The target is a DUF695 domain-containing protein from an unclassified Mesorhizobium, and the sequence here may be just one domain of it.

Target sequence: MEQAVIVYLLLSGDRFGTPQERQSIQVLEDQLHQAVSDAGVGEFDGDEFGGGRCTLYLYGPDAEKLFIAIEPVLKSSSAAVGGYVIKRFGAATDPNAKEVRVSWQTGLTSH

The binder is an antibody Fv, which starts as: VH: QVQLVQSGAEVKKPGSSVKVSCKASGGTFDDIFISWVRQAPGQGLEYLGWIYPSFDVAKYNEKFKGRVTITADKSTSTAYMELSSLRSEDTAVYYCARNKDDDDSWGSLYYWGQGTMVTVSS VL: DVVMTQSPLSLPVTLGQPASISCRSSQSLQDPVGINHLYWFQQRPGQSPRRLIYKASNRASGVPDRFSGSGSGTDFTLKISRVEAEDVGVYYCMQDLEFPVTFGQGTKLEIK

This is the structural model for those sequences.
């Protein structure tokens, strides 16, 4: 049913990041939107700034296909350095939904 | 075996700059983070920032208000930290450190250089 | 910045006895999947820091099993089950959940 890929980006400076970081993140968001649209795997739903992170939300029926579509974009983006991804295999309201943390710098699933 | 070897001790006057080098050997210089940390005599540890050499992207602790510049030279596997507008409070041992491997966190400080003493005095 | 507060700052211990060091953070160090981004370092006199514990409870390679880490969220503990002479030094907790990395003030462990 509904699954998600949640991207956590590392910020520096104050809690909203530097102007350069925000600009780089906007570019990344546009690229993520295009990648999931082109692959027909889901949608980019938005961002959230706070806690020294920017969080990006992507939704679709298959979190693995979402991740495969966006992984090349994340690996090539300086905005994604120091970040990680959580793949959620179920609804946000499902306490039993499996979640897997992935860092694209490592290329390996750690769980 | 990963090793981080730093440049030698420096004595500087207030208002000048210092550039400390950190040469990495025995591992990859790609897809790792190199951080800089300092320790004033008899004091604790203070974080300056990191560089990710693969994309030549660095992030800095805002406490230093643009006085710190961290760079890397991939061809020599060497990172650099430059601190400008030196003050007596900048007297410290400066360390480079890196995370263990591509499976380790960005801020994990697993391998450490031997430290470089920078003394700022008139 | 995340504030890291250690207790005690000075820890005299009798050789062979246990030691315990507390670290508190100004906010939770747990990420959304429950991993605690808390580390412990040892700095022996005249040496660079050495990673002892990563992700709150995992011993780094080559660290004796008398060292253990525990805790979650905002409260963490480093324990040494039997203090040896080589354990003299300063111990730091550290977080890398948020940039910049921040450290506790350090706990100086001494043999009395």
């Amino acid at each position: 049913m509904e699954q998600a890929v949640i991207v956590y980006l590392l910020l520096s400076g104050d809690r909203f990041g530097t102007p350069q970081e925000r600009q780089s993140i906007q570019v990344l968001e546009d690229q993520l939107h295009q990648a999931v649209s082109d692959a027909g795997v889901g949608e980019f739903d938005g961002d959230e700034f706070g806690g020294g992170r920017c969080t990006l939300y992507l939704y679709g029926p298959d979190a693995e296909k979402l991740f495969i579509a966006i992984e090349p974009v994340l690996k090539s983006s300086s905005a994604a350095v120091g970040g990680y991804v959580i793949k959620r295999f179920g609804a946000a309201t499902d306490p039993n939904a499996k979640e897997v943390r992935v860092s694209w710098q490592t290329g390996l699933t750690s769980h | 075996q990963v090793q981080l070897v730093q440049s030698g001790a420096e004595v500087k006057k207030p208002g000048s700059s210092v550039k400390v080098s950190c040469k990495a050997s025995g591992g990859t210089f790609d897809d790792i983070f190199i951080s800089w940390v300092r320790q004033a005599p008899g004091q604790g540890l203070e974080y300056l920032g990191w560089i990710y050499p693969s994309f030549d992207v660095a992030k800095y602790n805002e406490k230093f208000k643009g006085r710190v510049t961290i760079t890397a030279d991939k061809s020599t596997s060497t990172a650099y930290m430059e601190l400008s507008s030196l003050r007596s409070e900048d007297t410290a041992v400066y360390y480079c450190a890196r995370n263990k491997d591509d499976d380790d966190s960005w801020g994990s400080l697993y391998y450490w250089g031997q430290g470089t003493m920078v003394t700022v005095s008139s | 910045d995340v504030v890291m507060t250690q207790s005690p700052l000075s820890l005299p211990v009798t050789l062979g006895q246990p030691a315990s060091i507390s670290c508190r953070s100004s906010q939770s160090l747990q990420d959304p999947v429950g991993i605690n981004h808390l580390y412990w370092f040892q700095q022996r006199p005249g040496q660079s820091p050495r990673r002892l514990i990563y992700k709150a409870s995992n011993r780094a390679s080559g660290v004796p099993d008398r060292f253990s880490g525990s805790g979650s969220g905002t409260d963490f503990t480093l324990k040494i089950s039997r203090v040896e002479a080589e354990d003299v030094g300063v111990y730091y907790c550290m977080q890398d959940l948020e940039f910049p990395v921040t450290f506790g003030q350090g706990t100086k462990l001494e043999i009395k």

Residues are numbered sequentially along each chain. The site on the target combines nonpolar side chains, such as L10 and I86 on strands and V81 in a loop, with small serines and glycines and the charged E21, R53 and R101. Every structure and outcome here comes from computational modelling of the interface, with nothing measured at the bench. Each candidate is built from, and compared with, the best design so far, called the baseline.

## Candidate 1

Q: What happens when a CDR-H2 ring gives way to a short, branched side chain, in VH F55->V?

A: Predicted binding is greatly reduced. The phenylalanine lies against target S76, S78 and V81, whereas valine only grazes V81 and S110. VH W50 also loses target L10. New contacts from VH D31 to target T109 and from VH D102 to target Q105 do not compensate. Valine is still hydrophobic, but probably too short to cover this surface.

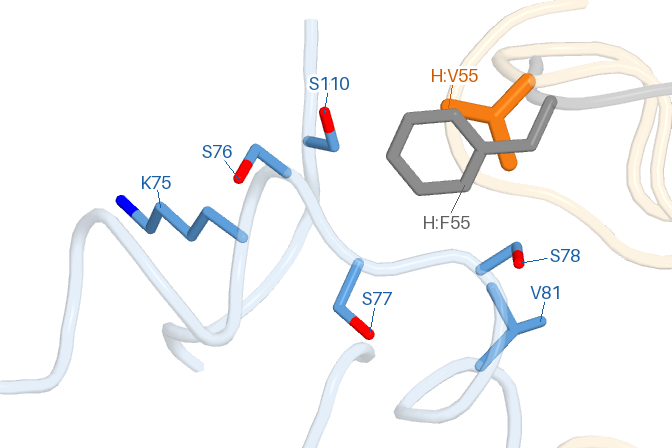
VH F55->V near target S76, S78 and V81, with the old side chain in gray, the new one in orange and target residues in blue. In every panel, a dashed line is a polar contact in that particular model; the discussion ignores those that don't recur across predictions.

## Candidate 2

Q: How does a bulkier CDR-L1 residue fare, with VL V33->W?

A: It scores below the baseline. Tryptophan keeps the valine's contacts with target I86 and R101 and adds E99, while VL E98 gains a salt bridge to target R53. However, VL P32 comes away from target Y8. The large ring may displace its own loop, costing more than the added contacts return.

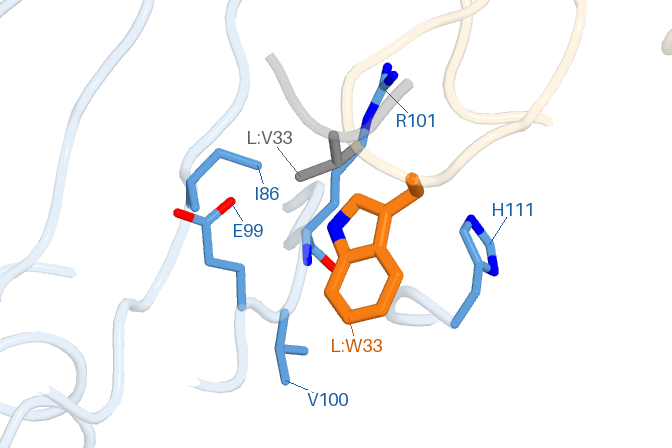
VL V33->W beside target I86, E99 and R101.

## Candidate 3

Q: What does a positive charge do in CDR-H1, with VH F33->R?

A: This candidate underperforms badly in silico. The phenylalanine rests on target V81 and G82, an uncharged patch that would offer arginine little in return for shedding water. That explanation is tentative, because the variant cannot be placed reliably on the target.

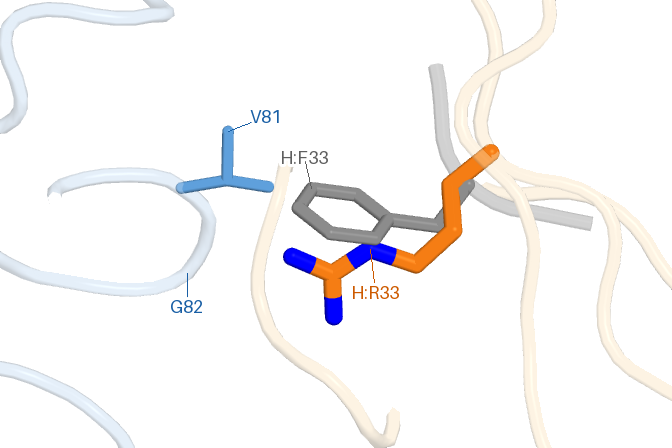
VH F33->R, overlaid on the baseline's pose, with target V81 and G82.

## Candidate 4

Q: What follows when a CDR-L3 acid becomes an amide, in VL E98->Q?

A: Predicted binding is improved, and the swap enters the baseline. Both residues merely brush target G51, so the contacts do not explain the gain. One possibility is that a neutral side chain of similar shape is easier to accommodate at the edge of the interface.

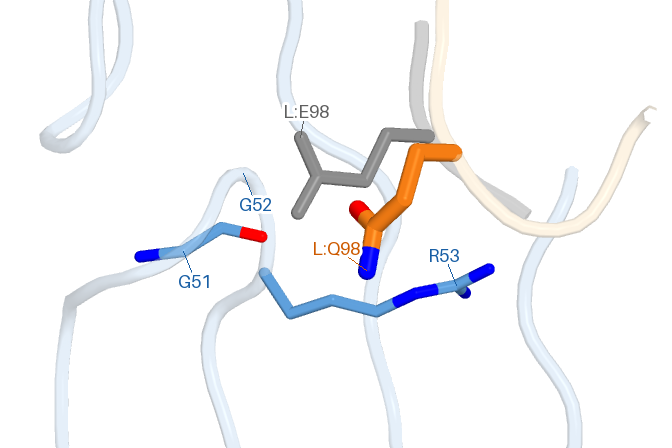
VL E98->Q next to target G51, G52 and R53.

## Candidate 5

Q: How does proline fare in CDR-H1, with VH F33->P?

A: The candidate scores below the baseline. The ring's packing against target V81 and G82 disappears, leaving proline with a faint touch on Q105. VH V57 loses target S78, although VH D104 gains a backbone hydrogen bond to target R101. Together with the arginine result, this suggests that the position needs a broad, nonpolar face.

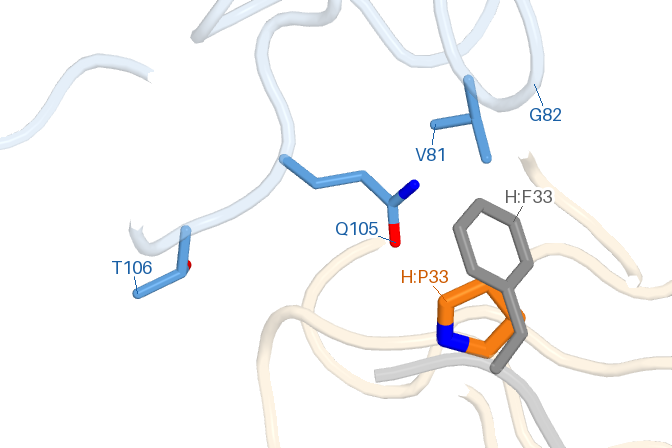
VH F33->P with target V81, G82 and Q105.

## Candidate 6

Q: What comes of trading a CDR-L3 ring for a flexible chain, in VL F99->M?

A: It outperforms the baseline in silico and is carried forward alongside VL Q98. Methionine sits against target L10 and S12, just as phenylalanine does. Nearby, VL Q98 settles onto target G51, and farther off VH F55 exchanges target S78 for K75. Since the direct partners are the same, the gain may come from a pliable hydrophobic chain fitting them more comfortably.

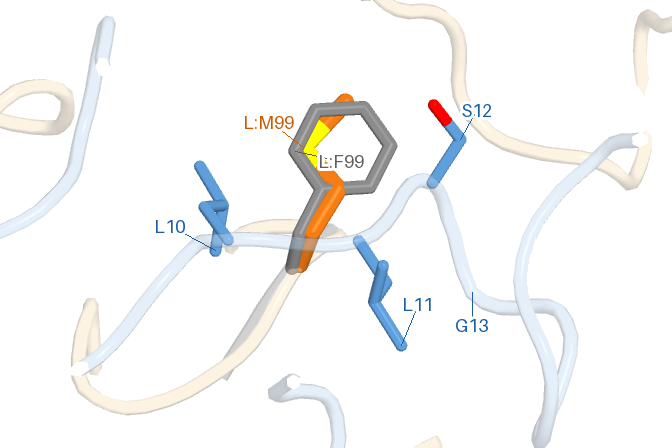
VL F99->M beside target L10 and S12.

## Candidate 7

Q: What do aspartates in CDR-H2 and CDR-H3 do, with VH Y52->D + VH N99->D?

A: Predicted binding is sharply reduced. In the baseline, VH Y52 contacts target V81 and Q105 and hydrogen-bonds to the Q105 backbone, while VH N99 hardly reaches target T106. The variant has no dependable modelled pose. Losing the tyrosine is a plausible cause, but the effects of the two swaps cannot be separated.

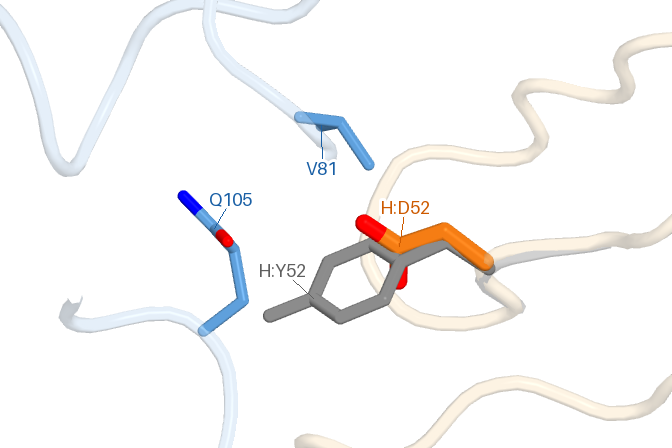
VH Y52->D, superimposed on the baseline's pose, near target V81 and Q105.

## Candidate 8

Q: What is the effect of an aromatic ring in CDR-L1, with VL I35->F?

A: It scores far below the baseline. Isoleucine and phenylalanine each make only glancing contact with target R101, and elsewhere VL M99 loses target S12. The ring seems to add bulk without finding a snug partner, though these small changes hardly account for so large a drop.

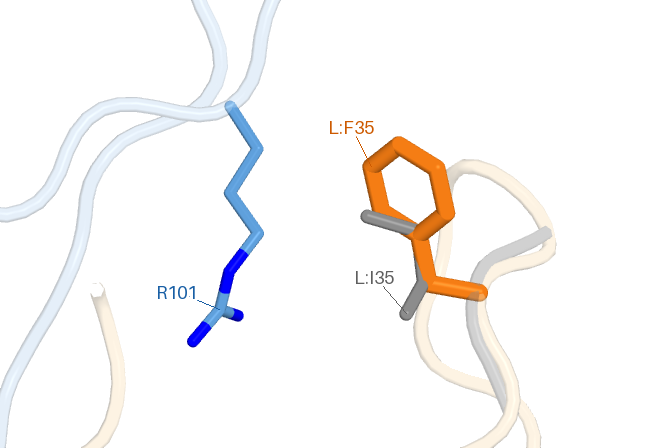
VL I35->F and target R101.

## Candidate 9

Q: How do paired swaps in CDR-H1 and CDR-H2 play out, with VH D31->T + VH Y52->R?

A: The pair heavily underperforms in silico. VH D31 only skims target Q105, T106 and T109, whereas VH Y52 supplies packing on target V81 and Q105 and a hydrogen bond. The new complex is too uncertain for its contacts to be read. Arginine may be a poor substitute for the ring beside a valine, but the threonine could contribute too.

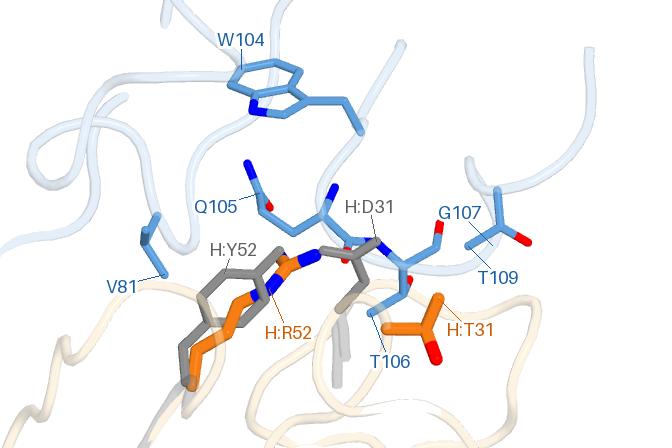
VH D31->T + VH Y52->R, laid over the baseline's pose, with target V81, Q105, T106 and T109.

## Candidate 10

Q: What happens when CDR-H1 and CDR-L1 change together, in VH I32->H + VL I35->F?

A: This candidate scores above the baseline, and both swaps are kept. VL F35 now leans on target R101, which the isoleucine scarcely reaches, and an aromatic ring generally suits arginine's flat, charged end. VH D104 gains a backbone hydrogen bond to that same arginine, and VH F55 shifts from target K75 back to S78.

Candidate 8 carries VL F35 on the same baseline and fares poorly, so the histidine makes the difference between these two designs. Yet VH H32, like the isoleucine it replaces, only brushes target Q105. It may act indirectly, through loop shape or the seating of the Fv, and its effect without VL F35 is untested.

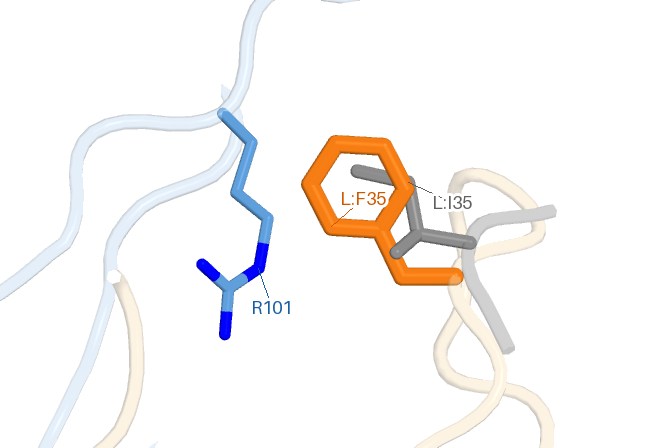
The VL I35->F swap of this pair, beside target R101.

## Candidate 11

Q: What does a small polar residue do in CDR-H2, with VH F55->S?

A: Predicted binding is much reduced. In this baseline the ring spans target S76, S77, S78, V81 and W104, while serine retains just a trace of contact with V81. VL F35 also loses target R101, and VL Q98 loses target G52. With both valine and serine falling far short, the ring's breadth appears to matter, even against a serine-rich surface.

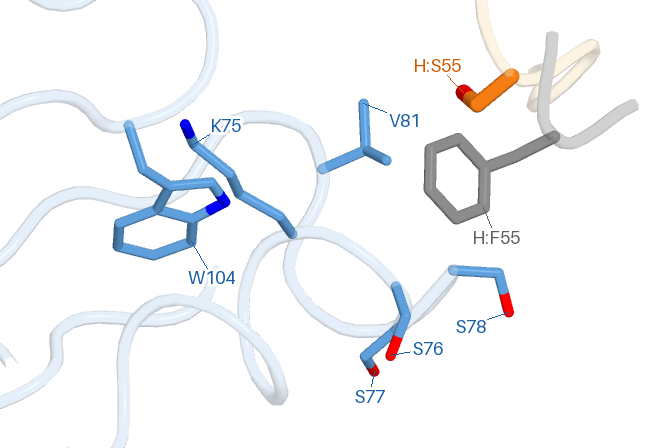
VH F55->S among target S76, S77, S78, V81 and W104.

## Candidate 12

Q: How does glutamate fare in CDR-H2, with the single swap VH Y52->E?

A: It scores far below the baseline. Tyrosine here nestles against target V81 and W104 and hydrogen-bonds to W104, while glutamate keeps only V81. VL V33 loses target R101 as well, and VL M99 loses target L10. This swap isolates the position, and suggests that a flexible acid cannot replace a ring and hydroxyl among hydrophobic neighbours.

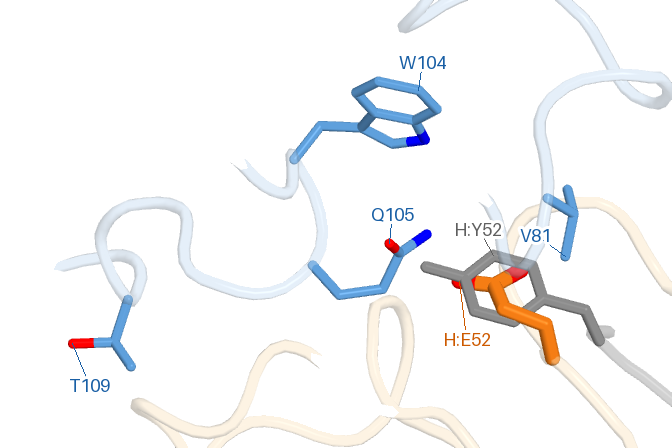
VH Y52->E near target V81, W104 and Q105.

## Candidate 13

Q: What follows from removing a charge in CDR-H3, with VH D102->S?

A: The candidate underperforms in silico. Aspartate lightly touches target T106, and serine has no consistent partner. VH D104 gains a salt bridge to target R101 and VL V33 reaches target E99, so the contacts leave the decline unexplained. The aspartate might help to shape its loop.

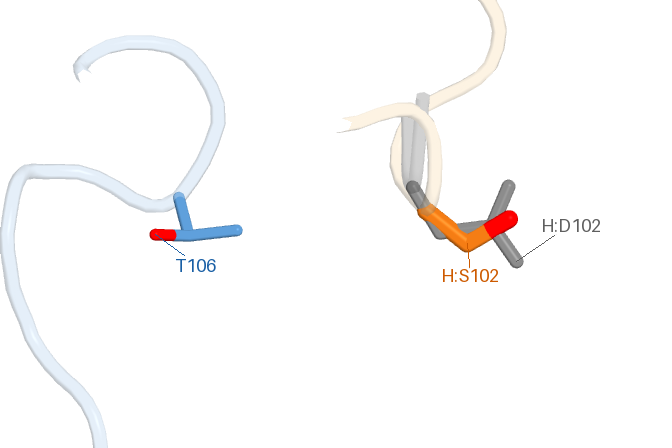
VH D102->S and target T106.

## Candidate 14

Q: What do larger rings in CDR-H2 and CDR-L1 bring, with VH Y52->W + VL F35->W?

A: Predicted binding is strongly reduced. VH W52 contacts target V81 and Q105 but lacks the tyrosine's packing and hydrogen bond with W104. VH F33 and VH F55 also lose target W104, and VH E62 loses target G13. VL W35 stays against target R101, as the phenylalanine does. Crowding around target W104 is a reasonable inference, although neither swap is tested alone.

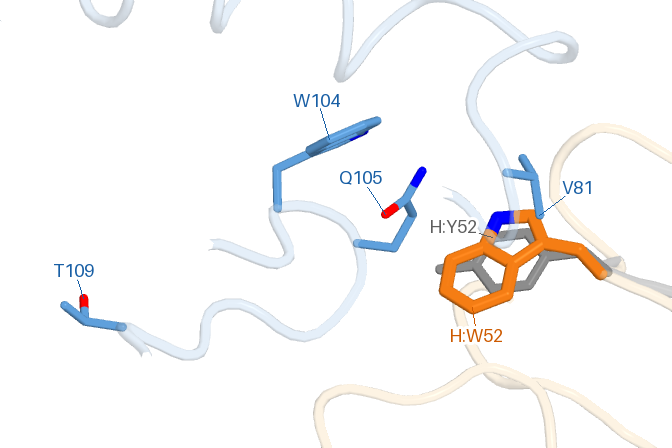
VH Y52->W beside target V81, W104 and Q105.

## Candidate 15

Q: What happens when a CDR-L1 proline becomes methionine, in VL P32->M?

A: It scores below the baseline. Proline fits against target Y8 and Y84, whereas methionine holds only Y8, and VL Q98 slips off target G52. Proline's compact ring often sits well against aromatic side chains, and its rigidity may also steady the loop.

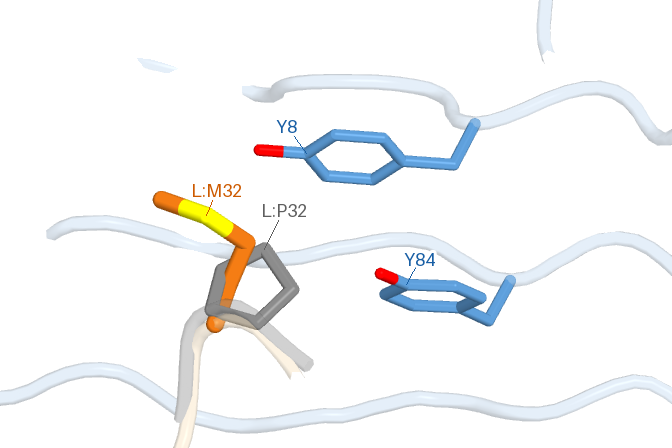
VL P32->M with target Y8 and Y84.

## The design and its target

Candidate 10 is the overall best and scores far above the start. It carries VH I32->H + VL I35->F + VL E98->Q + VL F99->M.

Its sequence is: VH: QVQLVQSGAEVKKPGSSVKVSCKASGGTFDDHFISWVRQAPGQGLEYLGWIYPSFDVAKYNEKFKGRVTITADKSTSTAYMELSSLRSEDTAVYYCARNKDDDDSWGSLYYWGQGTMVTVSS VL: DVVMTQSPLSLPVTLGQPASISCRSSQSLQDPVGFNHLYWFQQRPGQSPRRLIYKASNRASGVPDRFSGSGSGTDFTLKISRVEAEDVGVYYCMQDLQMPVTFGQGTKLEIK

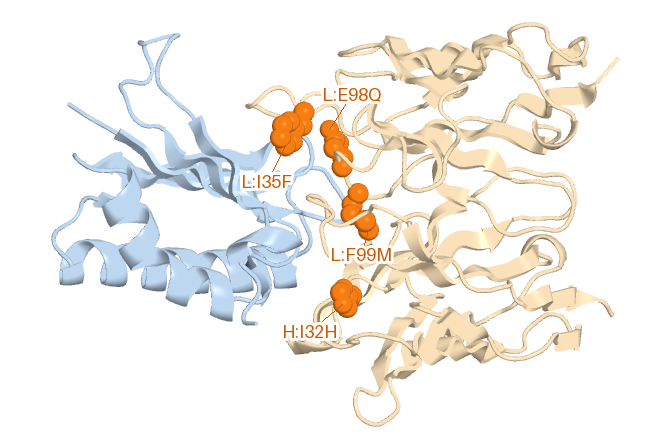
The whole final complex, with the target in pale blue, the binder in pale orange and side chains that differ from the start as orange spheres.

What, then, does this target want from a binder? The predictions favor an aromatic cluster around target V81 and W104, with phenylalanine at VH 33 and VH 55 and a hydrogen-bonding tyrosine at VH 52. In the final interface, which is modelled with confidence, VH W50, VH W106 and VL M99 cover target L10. Flexible methionine is preferred to phenylalanine at VL 99, and neutral glutamine to glutamate at VL 98, where it hydrogen-bonds to the backbone of target G51.

Along the target's strands, the predictions favor compact residues: VL P32 against Y8 and Y84, and VL V33 against I86 and R101. Phenylalanine at VL 35 is favored only in the company of VH H32. Salt bridges from VH K59 to target E21 and from VL D31 to target R101 also appear in the model, although no swap tests them or the two VH tryptophans.

The computed results argue against shrinking or charging the VH aromatic cluster, against serine in place of VH D102, and against adding tryptophan simply to reach more surface.